# Antibody Fv mutations against a Streptomyces addiction module protein

The target was an addiction module protein from Streptomyces, possibly a single domain of it. The site was largely helical, with adjoining loops and the N-terminus, and mixed small hydrophobic residues with charged ones.

Target sequence: MPMDSVSRFLAALNPEDRRTVDAEPRDEQERLAAAWERELEADAELDTLDELSPAEAEAEAARRVLGRKDG

Starting Fv, heavy and light variable domains: VH: QVQLVQSGAEVKKPGSSVKVSCKASGGTFSKYAIGWVRQAPGQGLEWMGVILPKSGKTDYPQRFQGRVTITADESTATAYMELRSLRSDDTAVYYCARNDYGAYSYGLLVYWGQGTLVTVSS VL: DIQMTQSPSSLSASVGDRVTITCRASDMVNHWVNWYQHKPGEAPKLLIYSAELLQTGVPSRFSGSGSGTDFTLTINNLQPEDFATYYCQQQYKRIVSFGGGTKVEIK

The two are predicted to dock like this:
Amino acid sequence: MPMDSVSRFLAALNPEDRRTVDAEPRDEQERLAAAWERELEADAELDTLDELSPAEAEAEAARRVLGRKDG
Amino acid sequence: QVQLVQSGAEVKKPGSSVKVSCKASGGTFSKYAIGWVRQAPGQGLEWMGVILPKSGKTDYPQRFQGRVTITADESTATAYMELRSLRSDDTAVYYCARNDYGAYSYGLLVYWGQGTLVTVSS
Amino acid sequence: DIQMTQSPSSLSASVGDRVTITCRASDMVNHWVNWYQHKPGEAPKLLIYSAELLQTGVPSRFSGSGSGTDFTLTINNLQPEDFATYYCQQQYKRIVSFGGGTKVEIK
């Protein structure tokens, strides 16, 4: 069975961030995972992935989602 | 149910080439990266490369660059690995494998084919 | 390419033992290490992904830990079906690489 969006997002997180997100309510986990997938979609469209490995791209997208601030 | 079924064993002469097929069933073929791994007798697992079937993009270790070509045919849900200029040390079991993740994390090999023995001898 | 060095290359153990296998990456791979079990005549089987996450259907006596360059697979309460060769694997870089393997044999 395909891995669900939240499971894929958690797998991309380092252990410390994984613990932080795992403590959130499921609906927040789903919101973060959806935002993470949208970040990955945007990166794939830019051809800049030739410079990053898939893991580096996944980690960068996760950083943006977890550290993103609205000023 | 995801299944990867590979072509049968082959016996090849040095200098020739081999093309191993890997037919996938269960799920959307183009969504998932297909990787190739081999194991020579008495040796460990060795990564040969990957294809992202939707884009056709591939990536190969430097030691296989120029000798290996990985392709995919979406209409038949089949990936192929061709290894050229065969040498006796290319004797190995060749596996295709797939993640459960999509185009990312293509080294996360959840589903494996049954393996194809390729023997290279004079 | 990133070299993955496994230790030990082989070990002997008894049913019920705790077994520890280590893996060291030649460069930073963060948490992007997977572990596989491989038995003769079978395809490899994924056990652990992302350093510590247990694959579905894998017994909880298997656990993984580590981050950065040093990683460990632990098998608690070794069972007869656990005698196999184990491989670590990094997928941090575009080119995937496996460790040389650790053969776990019955004592």

Residues are numbered sequentially along each chain. All structures and binding outcomes here were predicted from modeled complexes, and none was measured. Each variant was built on the best design so far and compared with it.

## Heavy-chain S105Q + light-chain E52Q + light-chain R94H

This variant was predicted to bind far more weakly than the starting design. Heavy-chain S105 had hydrogen-bonded to target E58, light-chain E52 had formed salt bridges with target R18 and R19, and light-chain R94 had hydrogen-bonded to the target backbone at L49, D50 and L52. No reliable complex emerged, and the loss could not be assigned to any one mutation.

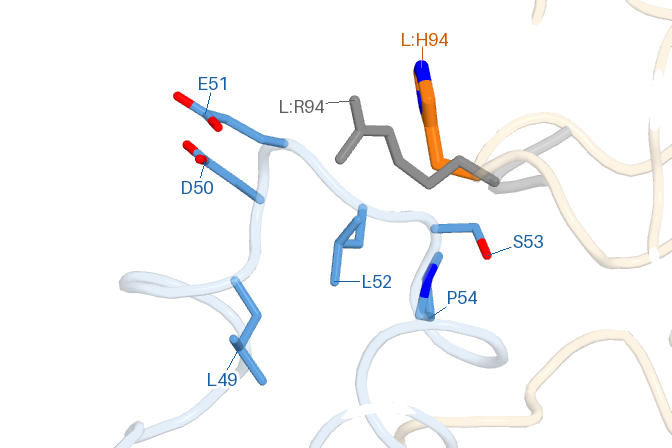
Light-chain R94H beside target L49 to P54, with the old side chain gray, the new one orange and target residues blue. These views use one predicted model apiece and draw its polar contacts as dashes; some don't hold up in repeat predictions, and the text doesn't count them.

## Heavy-chain Y104F + heavy-chain Y111H + light-chain E52Q

The predicted affinity came out far behind the starting design. Heavy-chain Y104 had rested against target L40, P54 and E58, while heavy-chain Y111 only grazed target M1. The variant's placement was too uncertain to read new contacts. Removing the light-chain E52 charge opposite the target arginines may have contributed to both losses so far, but E52Q was never tested alone.

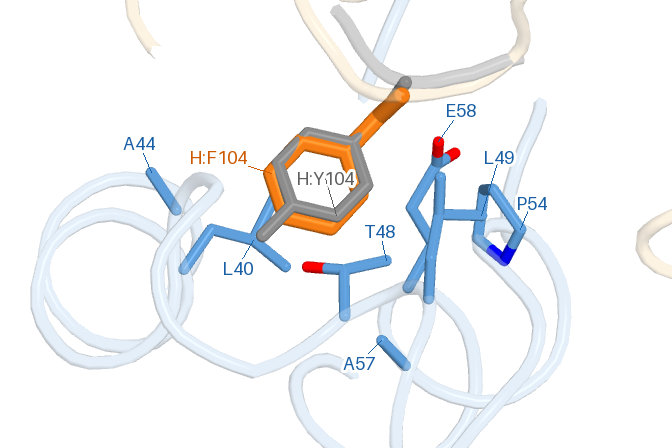
Heavy-chain Y104F near target L40, P54 and E58.

## Light-chain R94G

Light-chain R94G was evaluated alone, and the computed call was strongly unfavorable. Glycine had no side chain to replace the arginine's hydrogen bonds to the target backbone at L49, D50 and L52, and the model found no convincing arrangement. Those bonds may have anchored the starting design, although glycine could also have loosened CDR-L3.

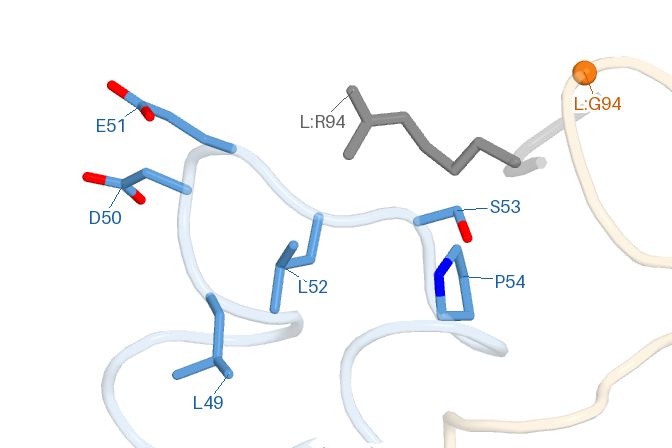
Light-chain R94G beside target L49, D50 and L52.

## Heavy-chain Y101R

For heavy-chain Y101R, the model indicated severely impaired binding. The CDR-H3 tyrosine had lain against target M3, R8 and E58 and hydrogen-bonded to the R8 backbone. With arginine, no dependable complex formed. Losing the flat ring and placing a positive charge near target R8 were both plausible causes.

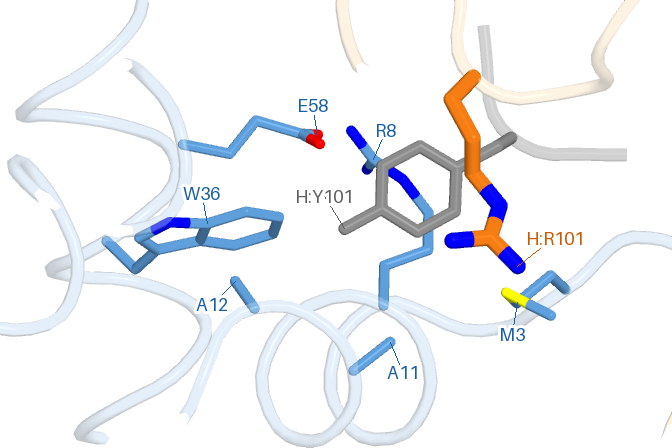
Heavy-chain Y101R among target M3, R8, W36 and E58.

## Heavy-chain Y104R + S105G + Y106V

This combination read as a gain in predicted binding and became the best design so far. Heavy-chain R104 kept the tyrosine's packing against target L40, P54 and E58 and added a salt bridge to target D47. Arginine can do both because its charged tip sits on a long, partly nonpolar stem. Heavy-chain V106 still touched target P54 despite its smaller size.

Heavy-chain G105 gave up the serine's hydrogen bonds to target E58, but heavy-chain Y101 now bonded to that glutamate. Heavy-chain D100 lost contact with target P2. All three mutations were carried forward, and the gain could be credited only to the set.

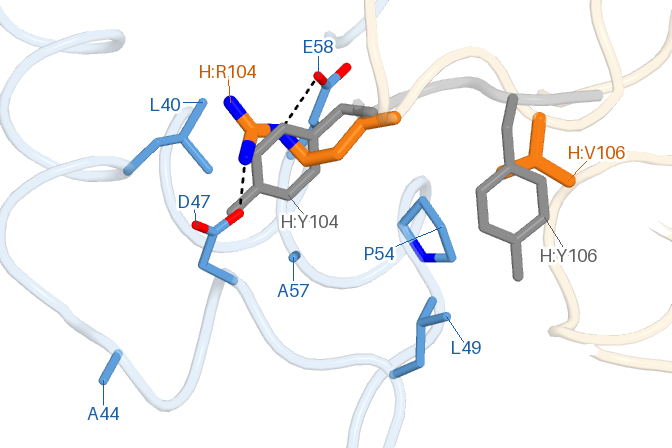
Heavy-chain Y104R and Y106V near target L40, D47, P54 and E58.

## Light-chain Y49V

The light-chain Y49V variant was expected to bind much less strongly than the best design so far. This framework tyrosine had covered target M3 and A11, whereas valine made no lasting contact, presumably because it was too short. A salt bridge gained between heavy-chain K57 and target D50 did not compensate.

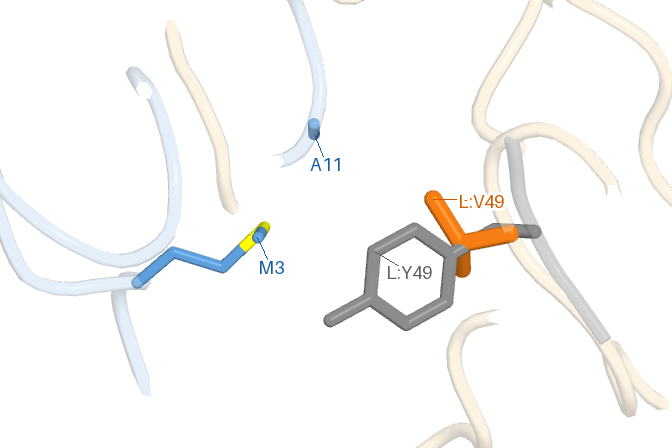
Light-chain Y49V beside target M3 and A11.

## Heavy-chain R104K

With heavy-chain R104K, predicted binding was weaker, and arginine was retained. Lysine still lay against target P54 and E58 but lost the L40 packing and the D47 salt bridge, while heavy-chain K57 picked up target L49. Positive charge alone appeared insufficient, perhaps because lysine lacks arginine's reach and broad, flat tip.

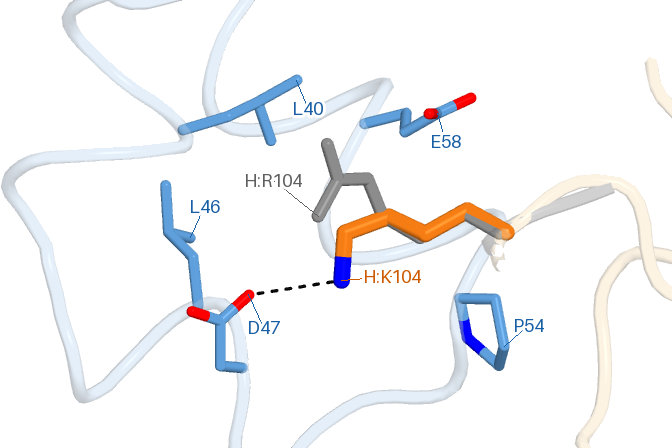
Heavy-chain R104K near target L40, D47, P54 and E58.

## Heavy-chain Y101I

The modeled affinity of heavy-chain Y101I fell far behind the best design so far. Isoleucine still touched target M3 and R8, but lost the hydrogen bond to the R8 backbone and all contact with E58. Packing gained by heavy-chain D100 on target P2 and light-chain R94 on target S53 did not offset this. The position seemed to need tyrosine's reach and hydroxyl as well as its nonpolar surface.

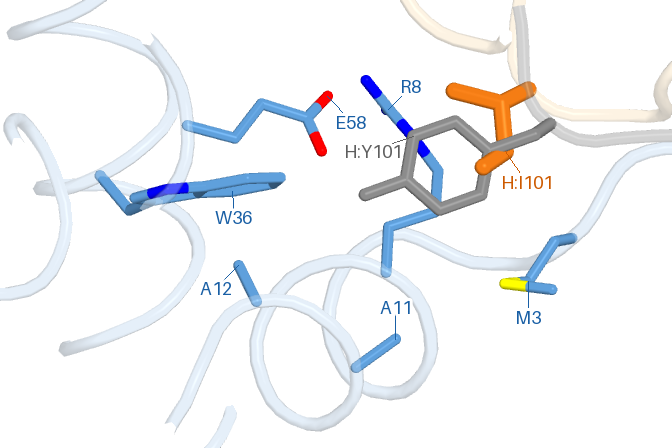
Heavy-chain Y101I among target M3, R8 and E58.

## Heavy-chain R104W

The predicted effect of heavy-chain R104W on binding was strongly unfavorable. Tryptophan kept target L40, P54 and E58 and spread onto A44, L49 and A57, but could not form the D47 salt bridge. Heavy-chain K57 also paired with target D50, and heavy-chain D100 touched target P2.

Wider contact therefore did not mean a better prediction. Together with the lysine result, this suggested that arginine's shape and charge both suited the position, though the contacts did not fully explain so large a drop.

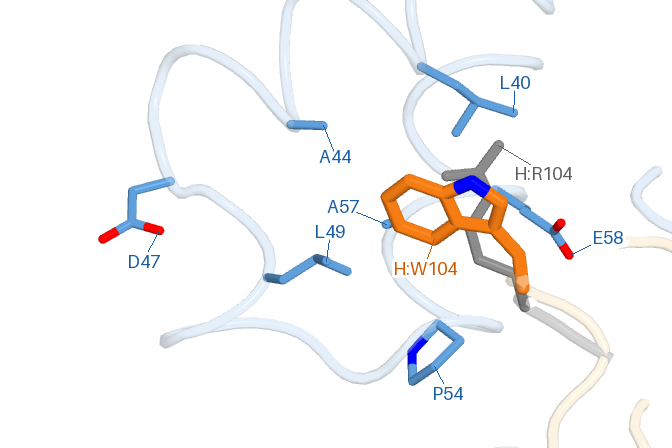
Heavy-chain R104W near target L40, A44, D47, L49, P54, A57 and E58.

## Light-chain S50Q

Modeling of light-chain S50Q pointed to greatly impaired binding. The CDR-L2 serine had hydrogen-bonded to the backbone of target A11 and, through its own backbone, to target R18. Glutamine merely touched A11. Neighboring light-chain Y49 also lost A11, although light-chain Y92 gained target A55. The longer side chain probably did not fit where serine had sat close to the helix.

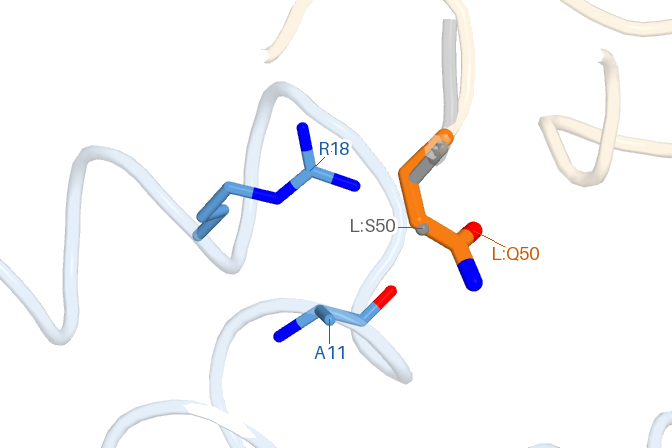
Light-chain S50Q beside target A11 and R18.

## Light-chain H31N

Light-chain H31N amounted to a loss for predicted binding. The CDR-L1 histidine had hydrogen-bonded to the target backbone at A11, A12 and L13 and rested on L13, N14 and P15. Asparagine kept the A11 and L13 bonds but lost the rest, while light-chain Y92 gained target A55. An amide apparently copied part of histidine's polar role without supplying the ring's packing surface.

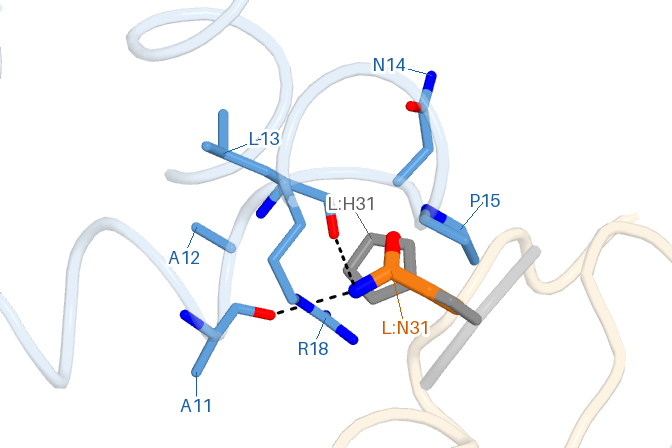
Light-chain H31N along target A11 to P15.

## Heavy-chain L52E + Y101L + V106N

This variant was computed to bind much less strongly than the best design so far. Heavy-chain position 52 had no stable target contact with either residue, and heavy-chain N106 still touched target P54. Heavy-chain L101, like isoleucine, kept target M3 and R8 but lost the hydrogen bonds and the E58 packing, making it a likely but unproven contributor.

Light-chain N30 and W32 gained hydrogen bonds to target E56, and W32 reached target A59. However, heavy-chain D100 lost its backbone bond to target M3, light-chain E52 its packing on target R18, and light-chain K93 its salt bridge to target E56.

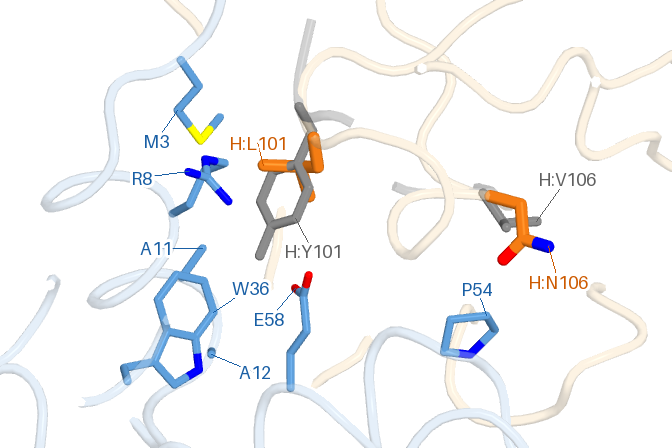
Heavy-chain Y101L and V106N near target M3, R8, P54 and E58.

## Heavy-chain Y101G

With heavy-chain Y101G, the Fv was predicted to bind far more weakly. Glycine removed the whole side chain that had spanned target M3, R8 and E58, and the Fv could not be placed with confidence. This supported the reading of tyrosine as a link between the target's N-terminal region and the helix bearing E58.

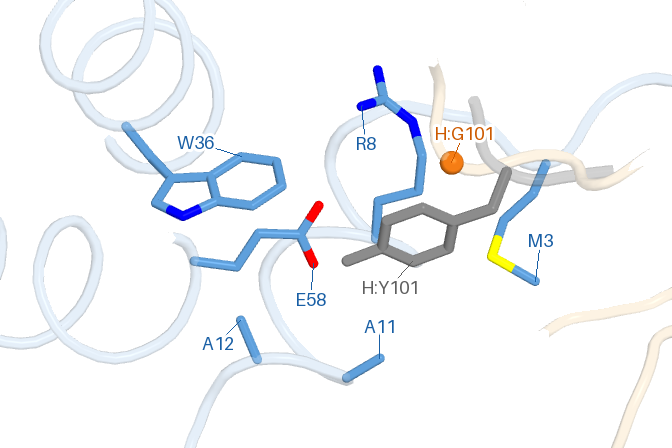
Heavy-chain Y101G among target M3, R8 and E58.

## Light-chain Y49I + S50L + Y92K

The expected affinity came out far behind the best design so far, with no trustworthy complex. Light-chain Y49 and S50 had met the target around A11, while light-chain Y92 had lain on target E56 and bonded through its backbone to target S53. The result agreed with the earlier losses at light-chain positions 49 and 50, but left the effect of Y92K unknown.

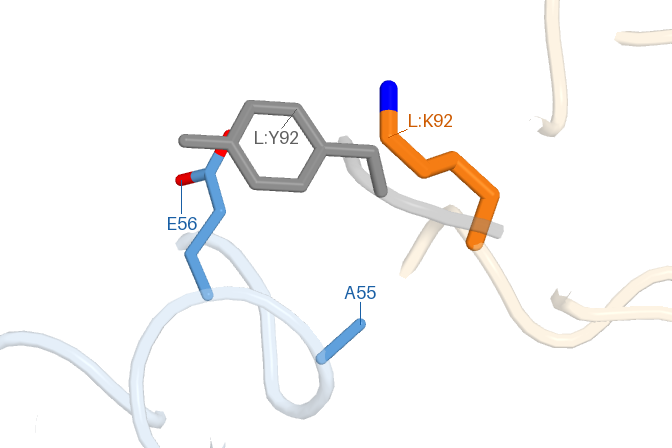
Light-chain Y92K beside target A55 and E56.

## Heavy-chain D100F + heavy-chain Y101Q + light-chain K93R

The computed call on this combination was strongly unfavorable, and the Fv shifted on the target. Heavy-chain position 100 traded its backbone bond with target M3 for one to target R8. Heavy-chain Q101 kept only the packing on target E58. Light-chain R93 grazed target P54, whereas lysine had paired with target E56.

Heavy-chain R104 lost target P54 and E58, and light-chain H31 lost its bond to target A12. New contacts, including a salt bridge from heavy-chain K31 to target E41, did not compensate. No single mutation could be blamed for the shift.

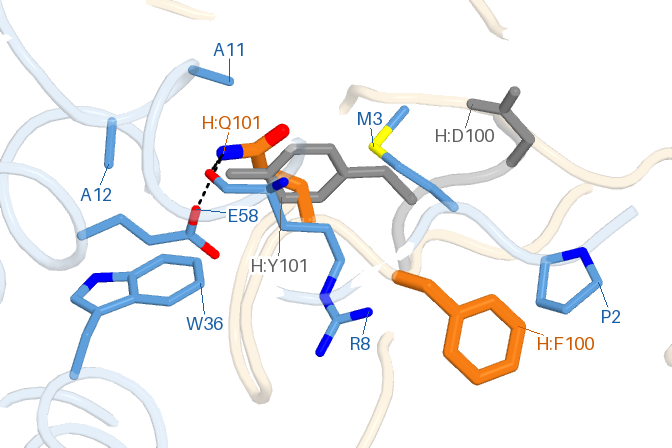
Heavy-chain Y101Q and D100F near target M3, R8 and E58.

## Heavy-chain Y111R

For heavy-chain Y111R, the model indicated impaired binding. In the best design so far, this tyrosine hydrogen-bonded to the backbone of target M1, which arginine only brushed. Light-chain K93 also lost its salt bridge to target E56, while light-chain R94 gained packing on target E51 and L52. The lost M1 bond may have mattered, but the local contacts did not explain these distant changes.

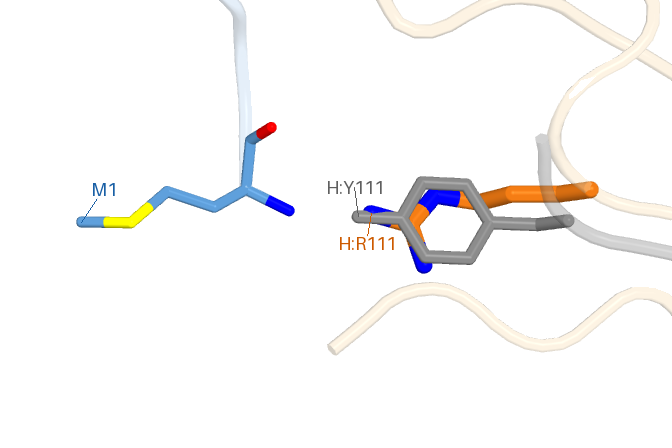
Heavy-chain Y111R beside target M1.

## Light-chain W32Y

Light-chain W32Y was a gain for predicted binding and was kept. The CDR-L1 tryptophan had sat against target A12, A55 and E58. Tyrosine kept A55, left A12 and E58, and added packing on A59 and a hydrogen bond to the A55 backbone. Light-chain H31 gained packing on target A12, and light-chain Y92 on target A55. The smaller ring probably let its neighbors settle closer while its hydroxyl supplied a polar anchor.

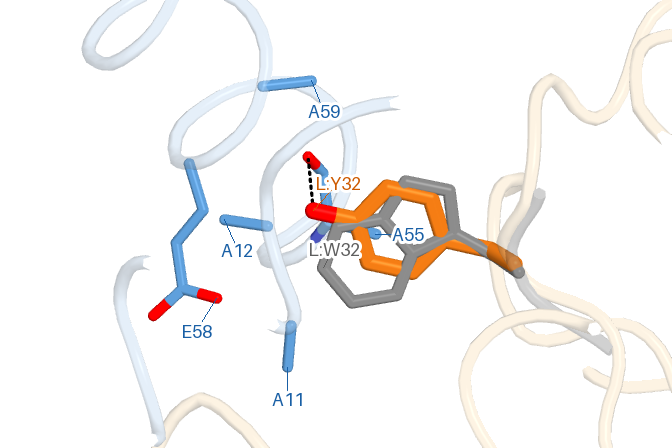
Light-chain W32Y near target A12, A55, E58 and A59.

## The resulting design

The overall best design carried heavy-chain Y104R + S105G + Y106V and light-chain W32Y. It was predicted to bind far better than the starting design, with a confidently modeled interface.

Final sequence: VH: QVQLVQSGAEVKKPGSSVKVSCKASGGTFSKYAIGWVRQAPGQGLEWMGVILPKSGKTDYPQRFQGRVTITADESTATAYMELRSLRSDDTAVYYCARNDYGARGVGLLVYWGQGTLVTVSS VL: DIQMTQSPSSLSASVGDRVTITCRASDMVNHYVNWYQHKPGEAPKLLIYSAELLQTGVPSRFSGSGSGTDFTLTINNLQPEDFATYYCQQQYKRIVSFGGGTKVEIK

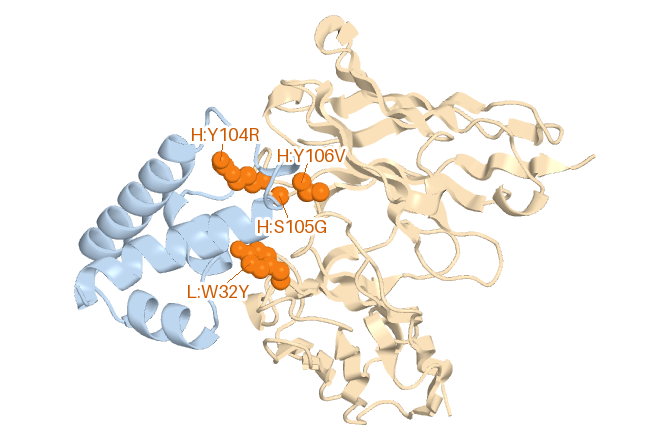
The whole final complex, with the target pale blue, the binder pale orange and side chains that differ from the start as orange spheres.

## What this target wants from a binder

In the heavy chain, the predictions favored tyrosine at 101, packing against target M3, R8 and E58 and hydrogen-bonding to the latter two. Every variant that replaced it fared far worse. Arginine at 104, lying over target L40, P54 and E58, was preferred to lysine or tryptophan, although its D47 salt bridge was absent from the final model. G105 and V106 accompanied it without separate tests, and tyrosine at 111 suited the target N-terminus.

In the light chain, they favored rings at H31, Y32 and Y49 and a small polar side chain at S50. These covered the target's alanine-rich surfaces, with H31, Y32 and S50 also bonding to exposed backbone. Light-chain E52 and K93 complemented target R18, R19 and E56, but neither was changed alone. Light-chain R94 was preferred to glycine in the starting design, though it was not among the final contacts.

The predictions argued against shrinking heavy-chain Y101 or light-chain Y49, enlarging light-chain S50, and trading well-placed hydrogen bonds or charge pairs for nonpolar bulk.